# Designing a minibinder against a Pseudomonas DUF6966 protein

The target is a DUF6966 domain-containing protein from Pseudomonas.

Target sequence: MTFDVENSRAIRDVASQMIILLIDGGAGEWGRTLVLQVRNLDSDPESVASNILSMYSGMGSLNDVVLSKDGKILKKENDNLDDLRERLYQLCL

Starting binder: SEEVDEIDEELKRLAEIKESFLARRAGVSIRPFYRVEGADEEDDEEVEELMLEIAEEIIEKFRKLREEEED

Computed backbone of the complex, before any changes:
């Protein structure tokens, strides 16, 4: 994969929206992991993309996250997360 | 319009999230919203600052979208 400024900007934009959803929706550990990757995006974008892709594999991965708050499933936010997860995956390939 | 109403609803939600981050930073008693084993305390402060910056960036993007929809 060849990285340029526009691809890095798109990754930051999508990941930033995901971070807010994850932390607000009870998946703060994943949110923190993404914040740390966004921090490194300017200096080492290929490593960040590789690290993000690794989050999509295995049991208990980013794909298994369901957002909830106060014992309630956040339907709208989970639908938004589904879209963002797919977009982020495609951007990091 | 319905698109403006959706943007306004999202802005309200983001403002509430931002206020939650600010309350935590100001030392107001709230429950931690994350915890990572082995994480440095110094990293936690940096993460909190970055999250505030991220929330402001997203809020500004929605404010710009709202301006475009009004006209």
């Amino acid at each position: 994969m060849t990285f340029d400024v526009e691809n890095s900007r798109a990754i930051r934009d999508v990941a930033s929206q995901m971070i807010i959803l994850l932390i607000d929706g009870g998946a703060g550990e994943w949110g923190r992991t993404l914040v740390l990757q966004v921090r490194n995006l300017d200096s080492d974008p290929e490593s960040v993309a590789s690290n993000i892709l690794s989050m999509y594999s295995g049991m208990g991965s980013l794909n298994d996250v369901v957002l909830s708050k106060d014992g309630k499933i956040l339907k709208k936010e989970n639908d938004n997360l589904d879209d963002l997860r797919e977009r982020l995956y495609q951007l990091c390939l | 319009s319905e698109e403006v109403d959706e943007i306004d609803e999202e802005l309200k939600r983001l403002a509430e999230i931002k206020e939650s981050f600010l309350a935590r930073r100001a030392g107001v008693s709230i429950r931690p919203f994350y915890r990572v084993e082995g994480a440095d305390e110094e990293d936690d402060e940096e993460v909190e600052e970055l999250m505030l910056e991220i929330a402001e960036e997203i809020i500004e993007k929605f404010r710009k979208l709202r301006e475009e929809e009004e006209d």

Every structure and every effect on binding described here comes from computation, and none has been measured.

## Step 1: E48D

With E48D, the binder is predicted to hold the target about as firmly as before. The swap shortens an acidic side chain on the binder's second helix. Neither version settles into a reliable position on the target, so there are no contacts to compare. The starting design remains the running best.

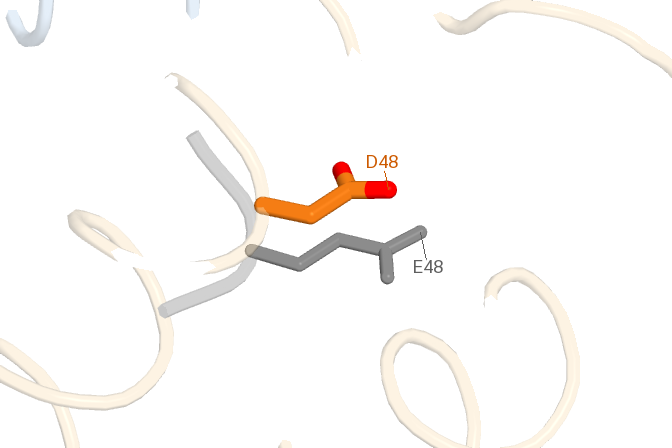
E48D, with the old side chain gray and the new one orange; target residues, blue in close-ups, are too distant to appear here. Only one of the repeated predictions is pictured each time, with dashes for its possible hydrogen bonds; a bond that most other predictions lack is treated as absent in the text.

## Step 2: L14A/E48D

With L14A/E48D, the binder is expected to bind far more tightly. The complex now has a credible arrangement, in which A14, on the binder's first helix, just grazes target I20 and binder D48 makes no lasting contact. Since E48D alone changes little, the gain points to L14A. The leucine may be too bulky to let the helix settle against the target. Both swaps are carried forward.

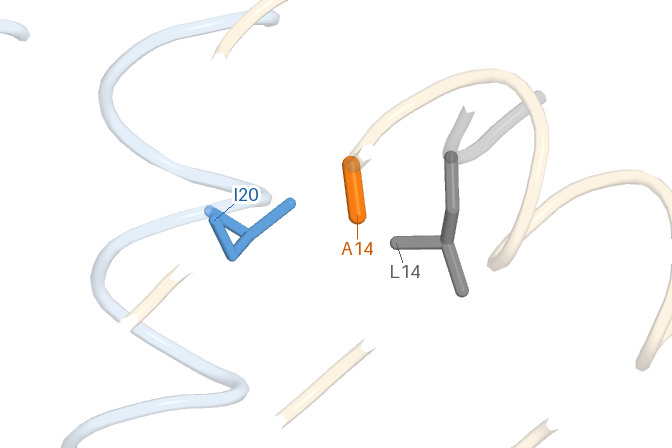
L14A beside target I20.

## Step 3: D44E

The D44E variant is predicted to bind more strongly. Both acids form a salt bridge from the second helix to target R32, but the surroundings shift. Binder loop residue Y34 gains packing against target I23, G28 and E29, while binder E46 gives up packing on target R39, and binder V47 eases off target V35 and L36. Glutamate's extra reach plausibly keeps the bridge while letting the loop seat better. This becomes the running best.

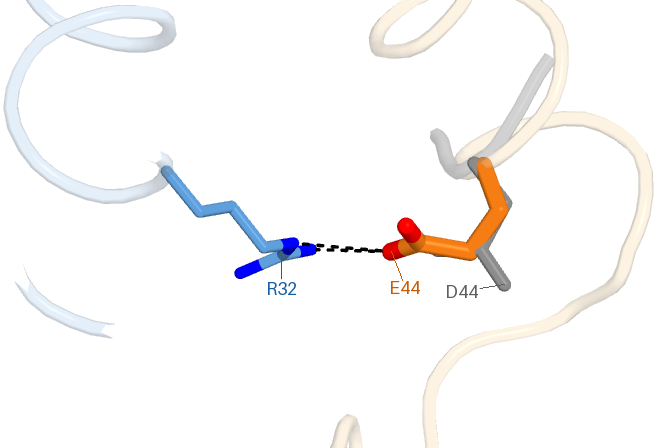
D44E with target R32.

## Step 4: K61L

Predicted binding worsens with K61L. On the second helix, the lysine pairs with target D13 and rests against target Q17. Leucine still meets Q17, now joined by binder F62, but cannot form the salt bridge. The added packing apparently does not repay the lost charge pair, and the swap is dropped.

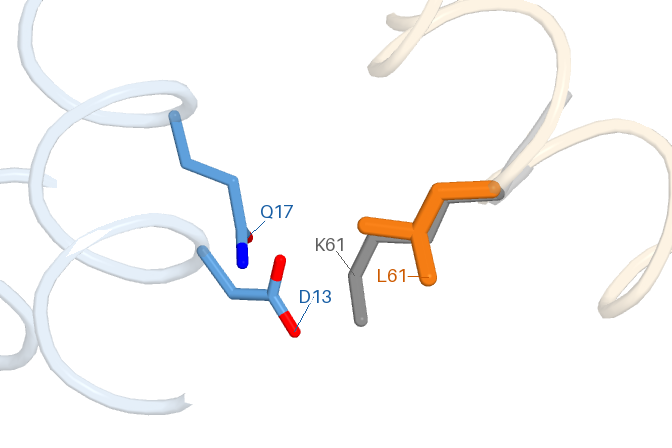
K61L with target D13 and Q17.

## Step 5: E10F/E46M

With E10F/E46M, the modelled binder holds the target less firmly. On the first helix, position 10 trades a hydrogen bond to target N80 for packing on target Q17, I20 and L21. On the second, position 46 trades its salt bridge to target R39 for packing on that arginine and target L36. Binder R13 also loses its contact with target I20 and L21. Either lost polar interaction could matter, and this step cannot separate them. Neither swap is kept.

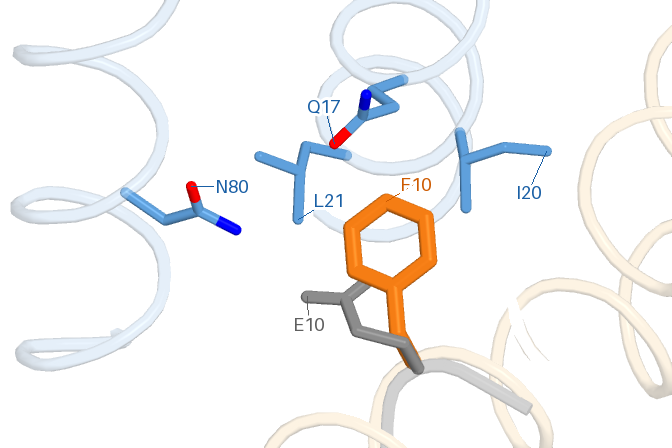
E10F with target Q17, I20, L21 and N80.

## Step 6: E10F/Y34R

With E10F/Y34R, the binder is expected to bind far less tightly. Binder F10 makes the same trade as before, and binder R13 again leaves target I20 and L21. In the loop, the tyrosine lies across target I23, G28, E29 and R32, whereas arginine finds no stable partner. A flat ring suits the exposed backbone around a glycine, and a positive charge may be unwelcome beside target R32. That suggests a cost from Y34R, though it is not tested alone. The running best stands.

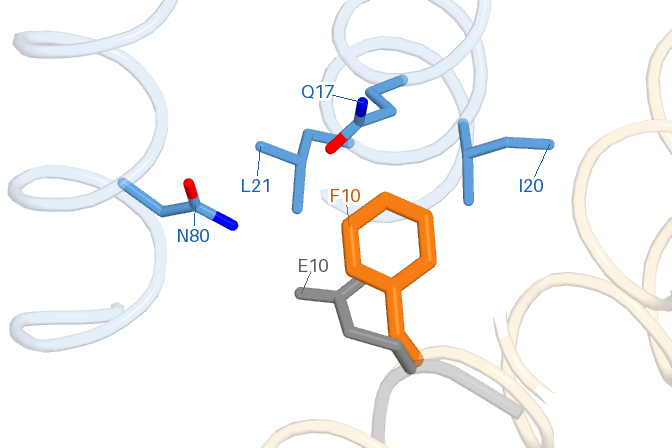
The E10F swap of this pair, with target Q17, I20, L21 and N80.

## Step 7: V47T

The V47T variant is computed to bind less strongly. The valine, on the second helix, only brushes target R32, V35 and L36, and threonine actually sits closer against V35. However, binder E44 loses its bridge to target R32, binder I17 leaves target D24, and binder I54 leaves target I19. A hydroxyl may fit this largely nonpolar spot poorly and shift the helix. Valine stays.

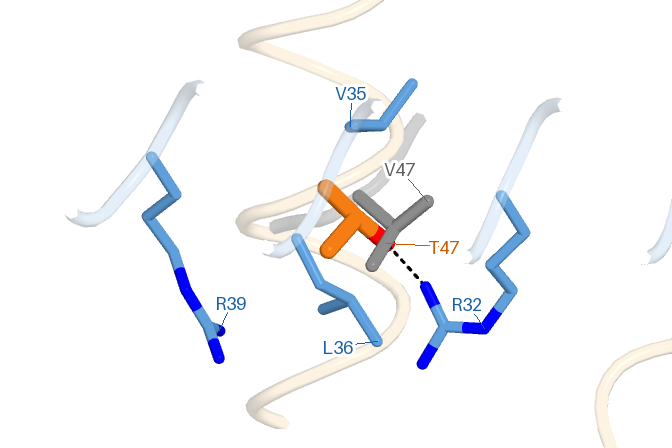
V47T with target R32, V35, L36 and R39.

## Step 8: I17Q

Modelled binding worsens sharply with I17Q. In the running best, this first-helix isoleucine lies against target I20, I23 and D24. With glutamine, the binder can no longer be placed with confidence, so its new contacts are unknown. A polar amide is presumably a poor match for the target's isoleucines. The swap is discarded.

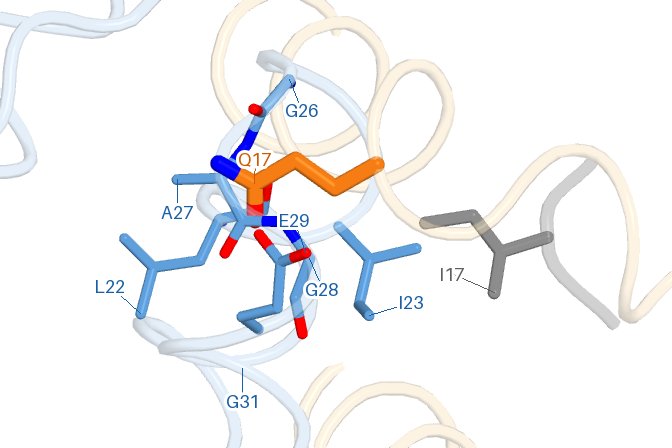
I17Q laid onto the earlier design's pose, with target L22, I23, G26, A27, G28, E29 and G31.

## Step 9: S20I/D40S

With S20I/D40S, the binder is predicted to hold the target about as firmly. Neither position 20 on the first helix nor position 40 in the loop engages the target consistently, before or after. Binder Y34 slips off target I23, and binder I54 off target I19 and V35, at no evident cost. The running best is unchanged.

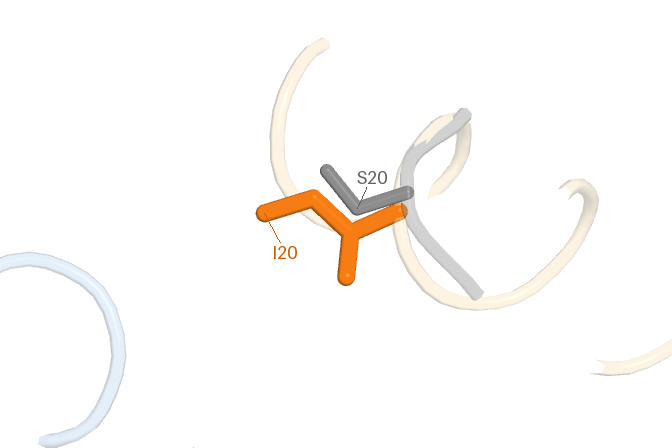
S20I, with no target residue near enough to draw.

## Step 10: I17A/M51A

With I17A/M51A, the binder is expected to bind much less tightly. Binder A17 still reaches target I20, but no longer I23 or D24. On the second helix, M51 covers target I19, I23 and V35, while alanine only skims the latter two. Binder R13 also loses its salt bridge to target D24. Both swaps strip nonpolar bulk from around target I23, so either could be responsible, and neither is kept.

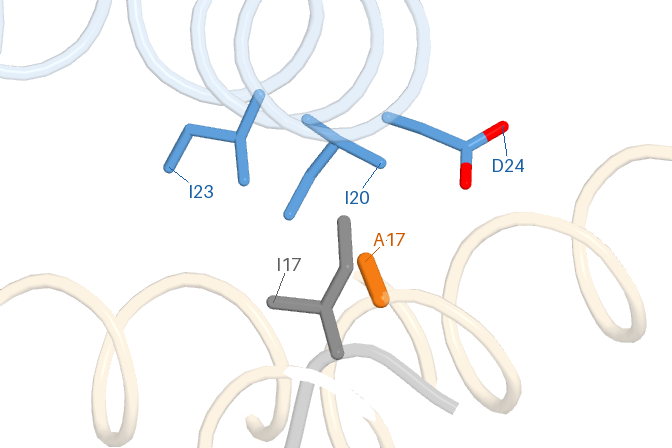
I17A with target I20, I23 and D24.

## Step 11: I58H

The I58H variant is predicted to bind far less strongly. The isoleucine, on the second helix, fits against target S16, Q17 and I20. Histidine keeps Q17 and I20 but loses S16, and a new salt bridge between binder E16 and target K69 does not rescue it. So modest a change in contacts hardly explains the size of the drop, though a flat, polar ring may fill this site poorly. Isoleucine stays.

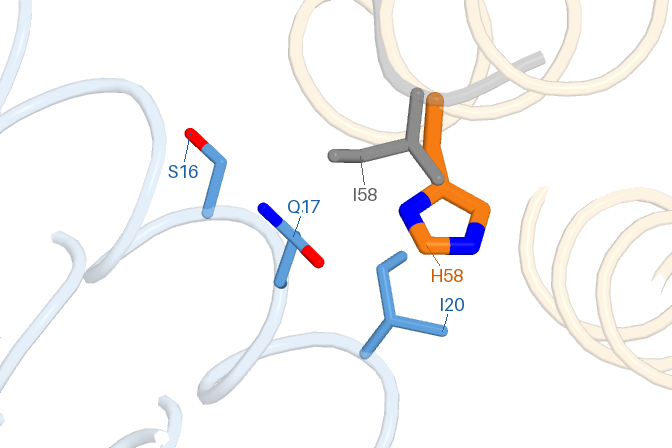
I58H with target S16, Q17 and I20.

## Step 12: R35I/E44P

Computed binding worsens with R35I/E44P. Binder loop residue R35 makes a backbone hydrogen bond to target E29, which isoleucine merely grazes. Proline at 44 removes the salt bridge to target R32 and may also disturb the second helix. Binder Y34 loses touch with target E29 as well. Both swaps loosen the same region, so their shares cannot be told apart. Both are dropped.

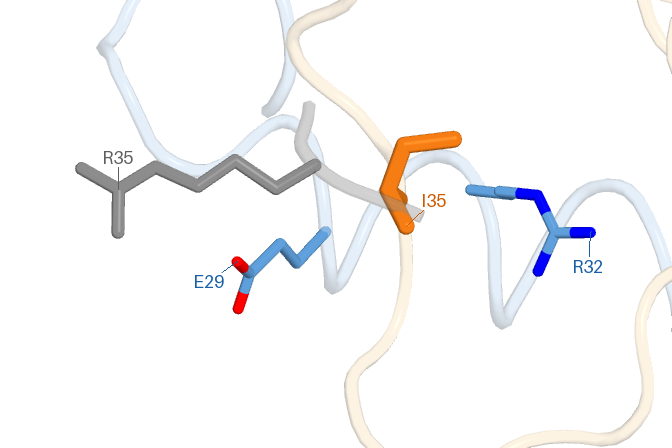
R35I with target E29 and R32.

## Step 13: E10F/I17A

With E10F/I17A, the modelled binder holds the target far less firmly. Binder F10 again gives up target N80 for Q17, I20 and L21, while binder A17 scarcely reaches target I20 and D24. Binder R13 loses packing on those same two residues, and binder F33 leaves target I23. Added bulk at position 10 evidently cannot stand in for the isoleucine at 17. The running best stands.

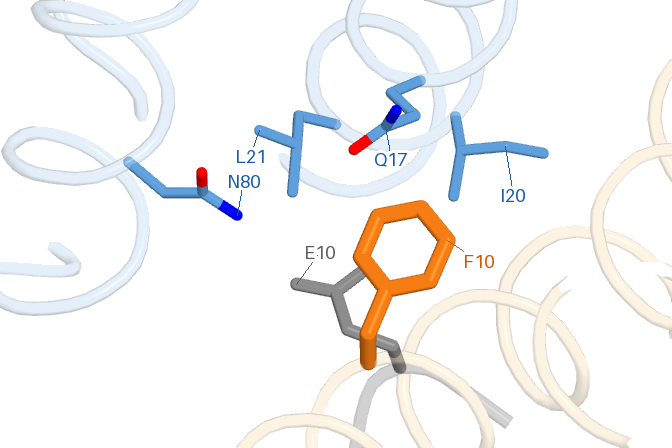
The E10F swap of this variant, with target Q17, I20, L21 and N80.

## Step 14: F21L/M51A

With F21L/M51A, the binder is expected to bind about as tightly. Position 21, on the first helix, has no persistent contact either way. Binder A51 gives up target I19 and I23 and only brushes V35, while binder V47 gains contact with target R32. Unless F21L compensates, the methionine is dispensable, which makes I17A the likelier cause of the loss in step 10. The pair is not adopted.

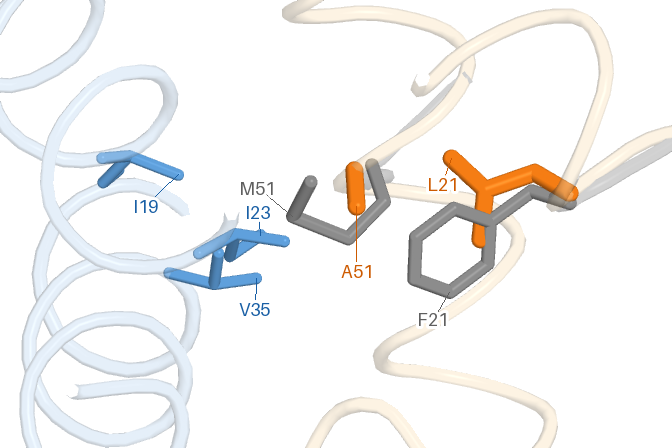
M51A and F21L, with target I19, I23 and V35.

## Step 15: E57L/F62L

The E57L/F62L variant is computed to bind much less strongly. Both positions lie on the second helix. Binder E57 forms a salt bridge with target R12, binder F62 lightly touches target Q17, and neither leucine keeps a stable contact. The lost charge pair is the more plausible cause, although no variant isolates it. Neither swap is kept.

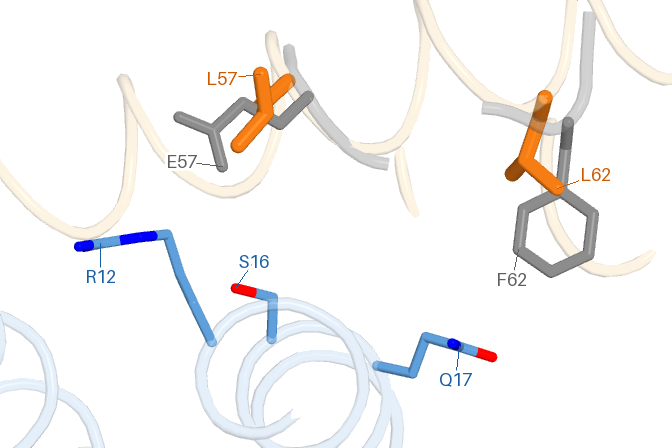
E57L and F62L, with target R12, S16 and Q17.

## Step 16: E10F

Predicted binding worsens with E10F alone. The ring lies on target Q17, I20 and L21, but the hydrogen bond to target N80 is gone, binder R13 leaves target I20 and L21, and binder I17 leaves target D24. Phenylalanine seems to compete for surface the binder already covers. The loss is smaller than in steps 6 and 13, which implies that Y34R and I17A each add a cost of their own. Glutamate stays.

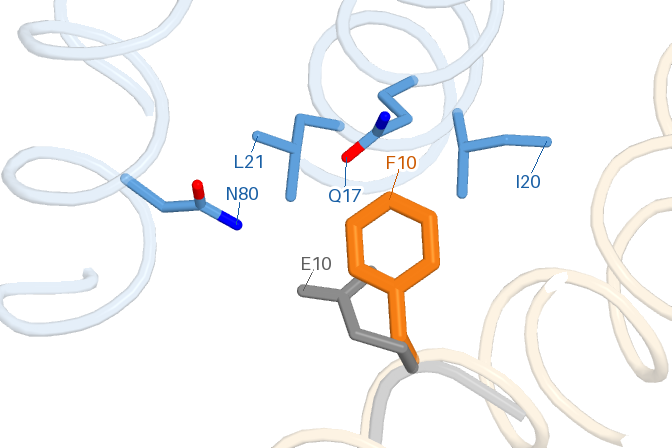
E10F alone, with target Q17, I20, L21 and N80.

## The best design and what the target wants

The best design overall is L14A/D44E/E48D, from step 3. It has a confidently modelled interface and is predicted to bind far more tightly than the start.

Final binder: SEEVDEIDEELKRAAEIKESFLARRAGVSIRPFYRVEGADEEDEEEVDELMLEIAEEIIEKFRKLREEEED

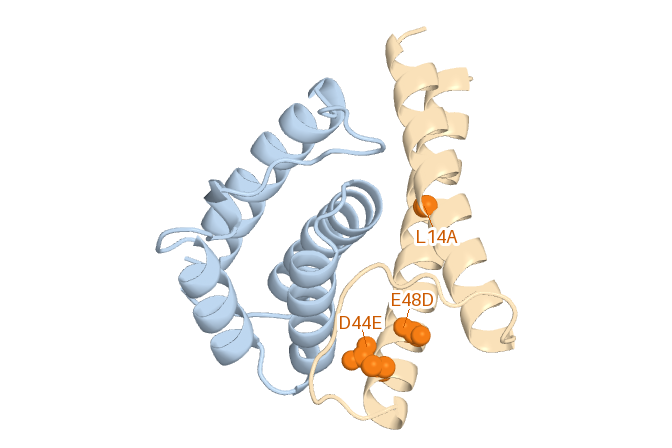
The whole final complex, with the target pale blue, the binder pale orange and the side chains that differ from the start as orange spheres.

The predictions favor a closely fitted nonpolar core around target I20 and I23. On the binder, that means isoleucine at 17 and 58, a small residue at 14, and the Y34 ring lying over target G28 and its neighbors. Binder M51 also touches this core but appears to tolerate trimming.

Around the core, they favor complementary charges and hydrogen bonds. Binder E44, E46 and E57 meet target R32, R39 and R12 respectively, with glutamate preferred to aspartate at 44. Binder K61 pairs with target D13, and binder E10 bonds to target N80. Binder R13 bridges to target D24 and E77, though it is never swapped, and positions 46 and 57 are tested only alongside other swaps.

The predictions argue against restoring leucine at binder position 14, shrinking 17, putting polar side chains at 17, 47 or 58, or replacing the ring at 34 with arginine. They also argue against trading the binder's charged contacts for hydrophobic ones, since every variant that does so is predicted to bind more weakly, even when the new side chain touches more of the target.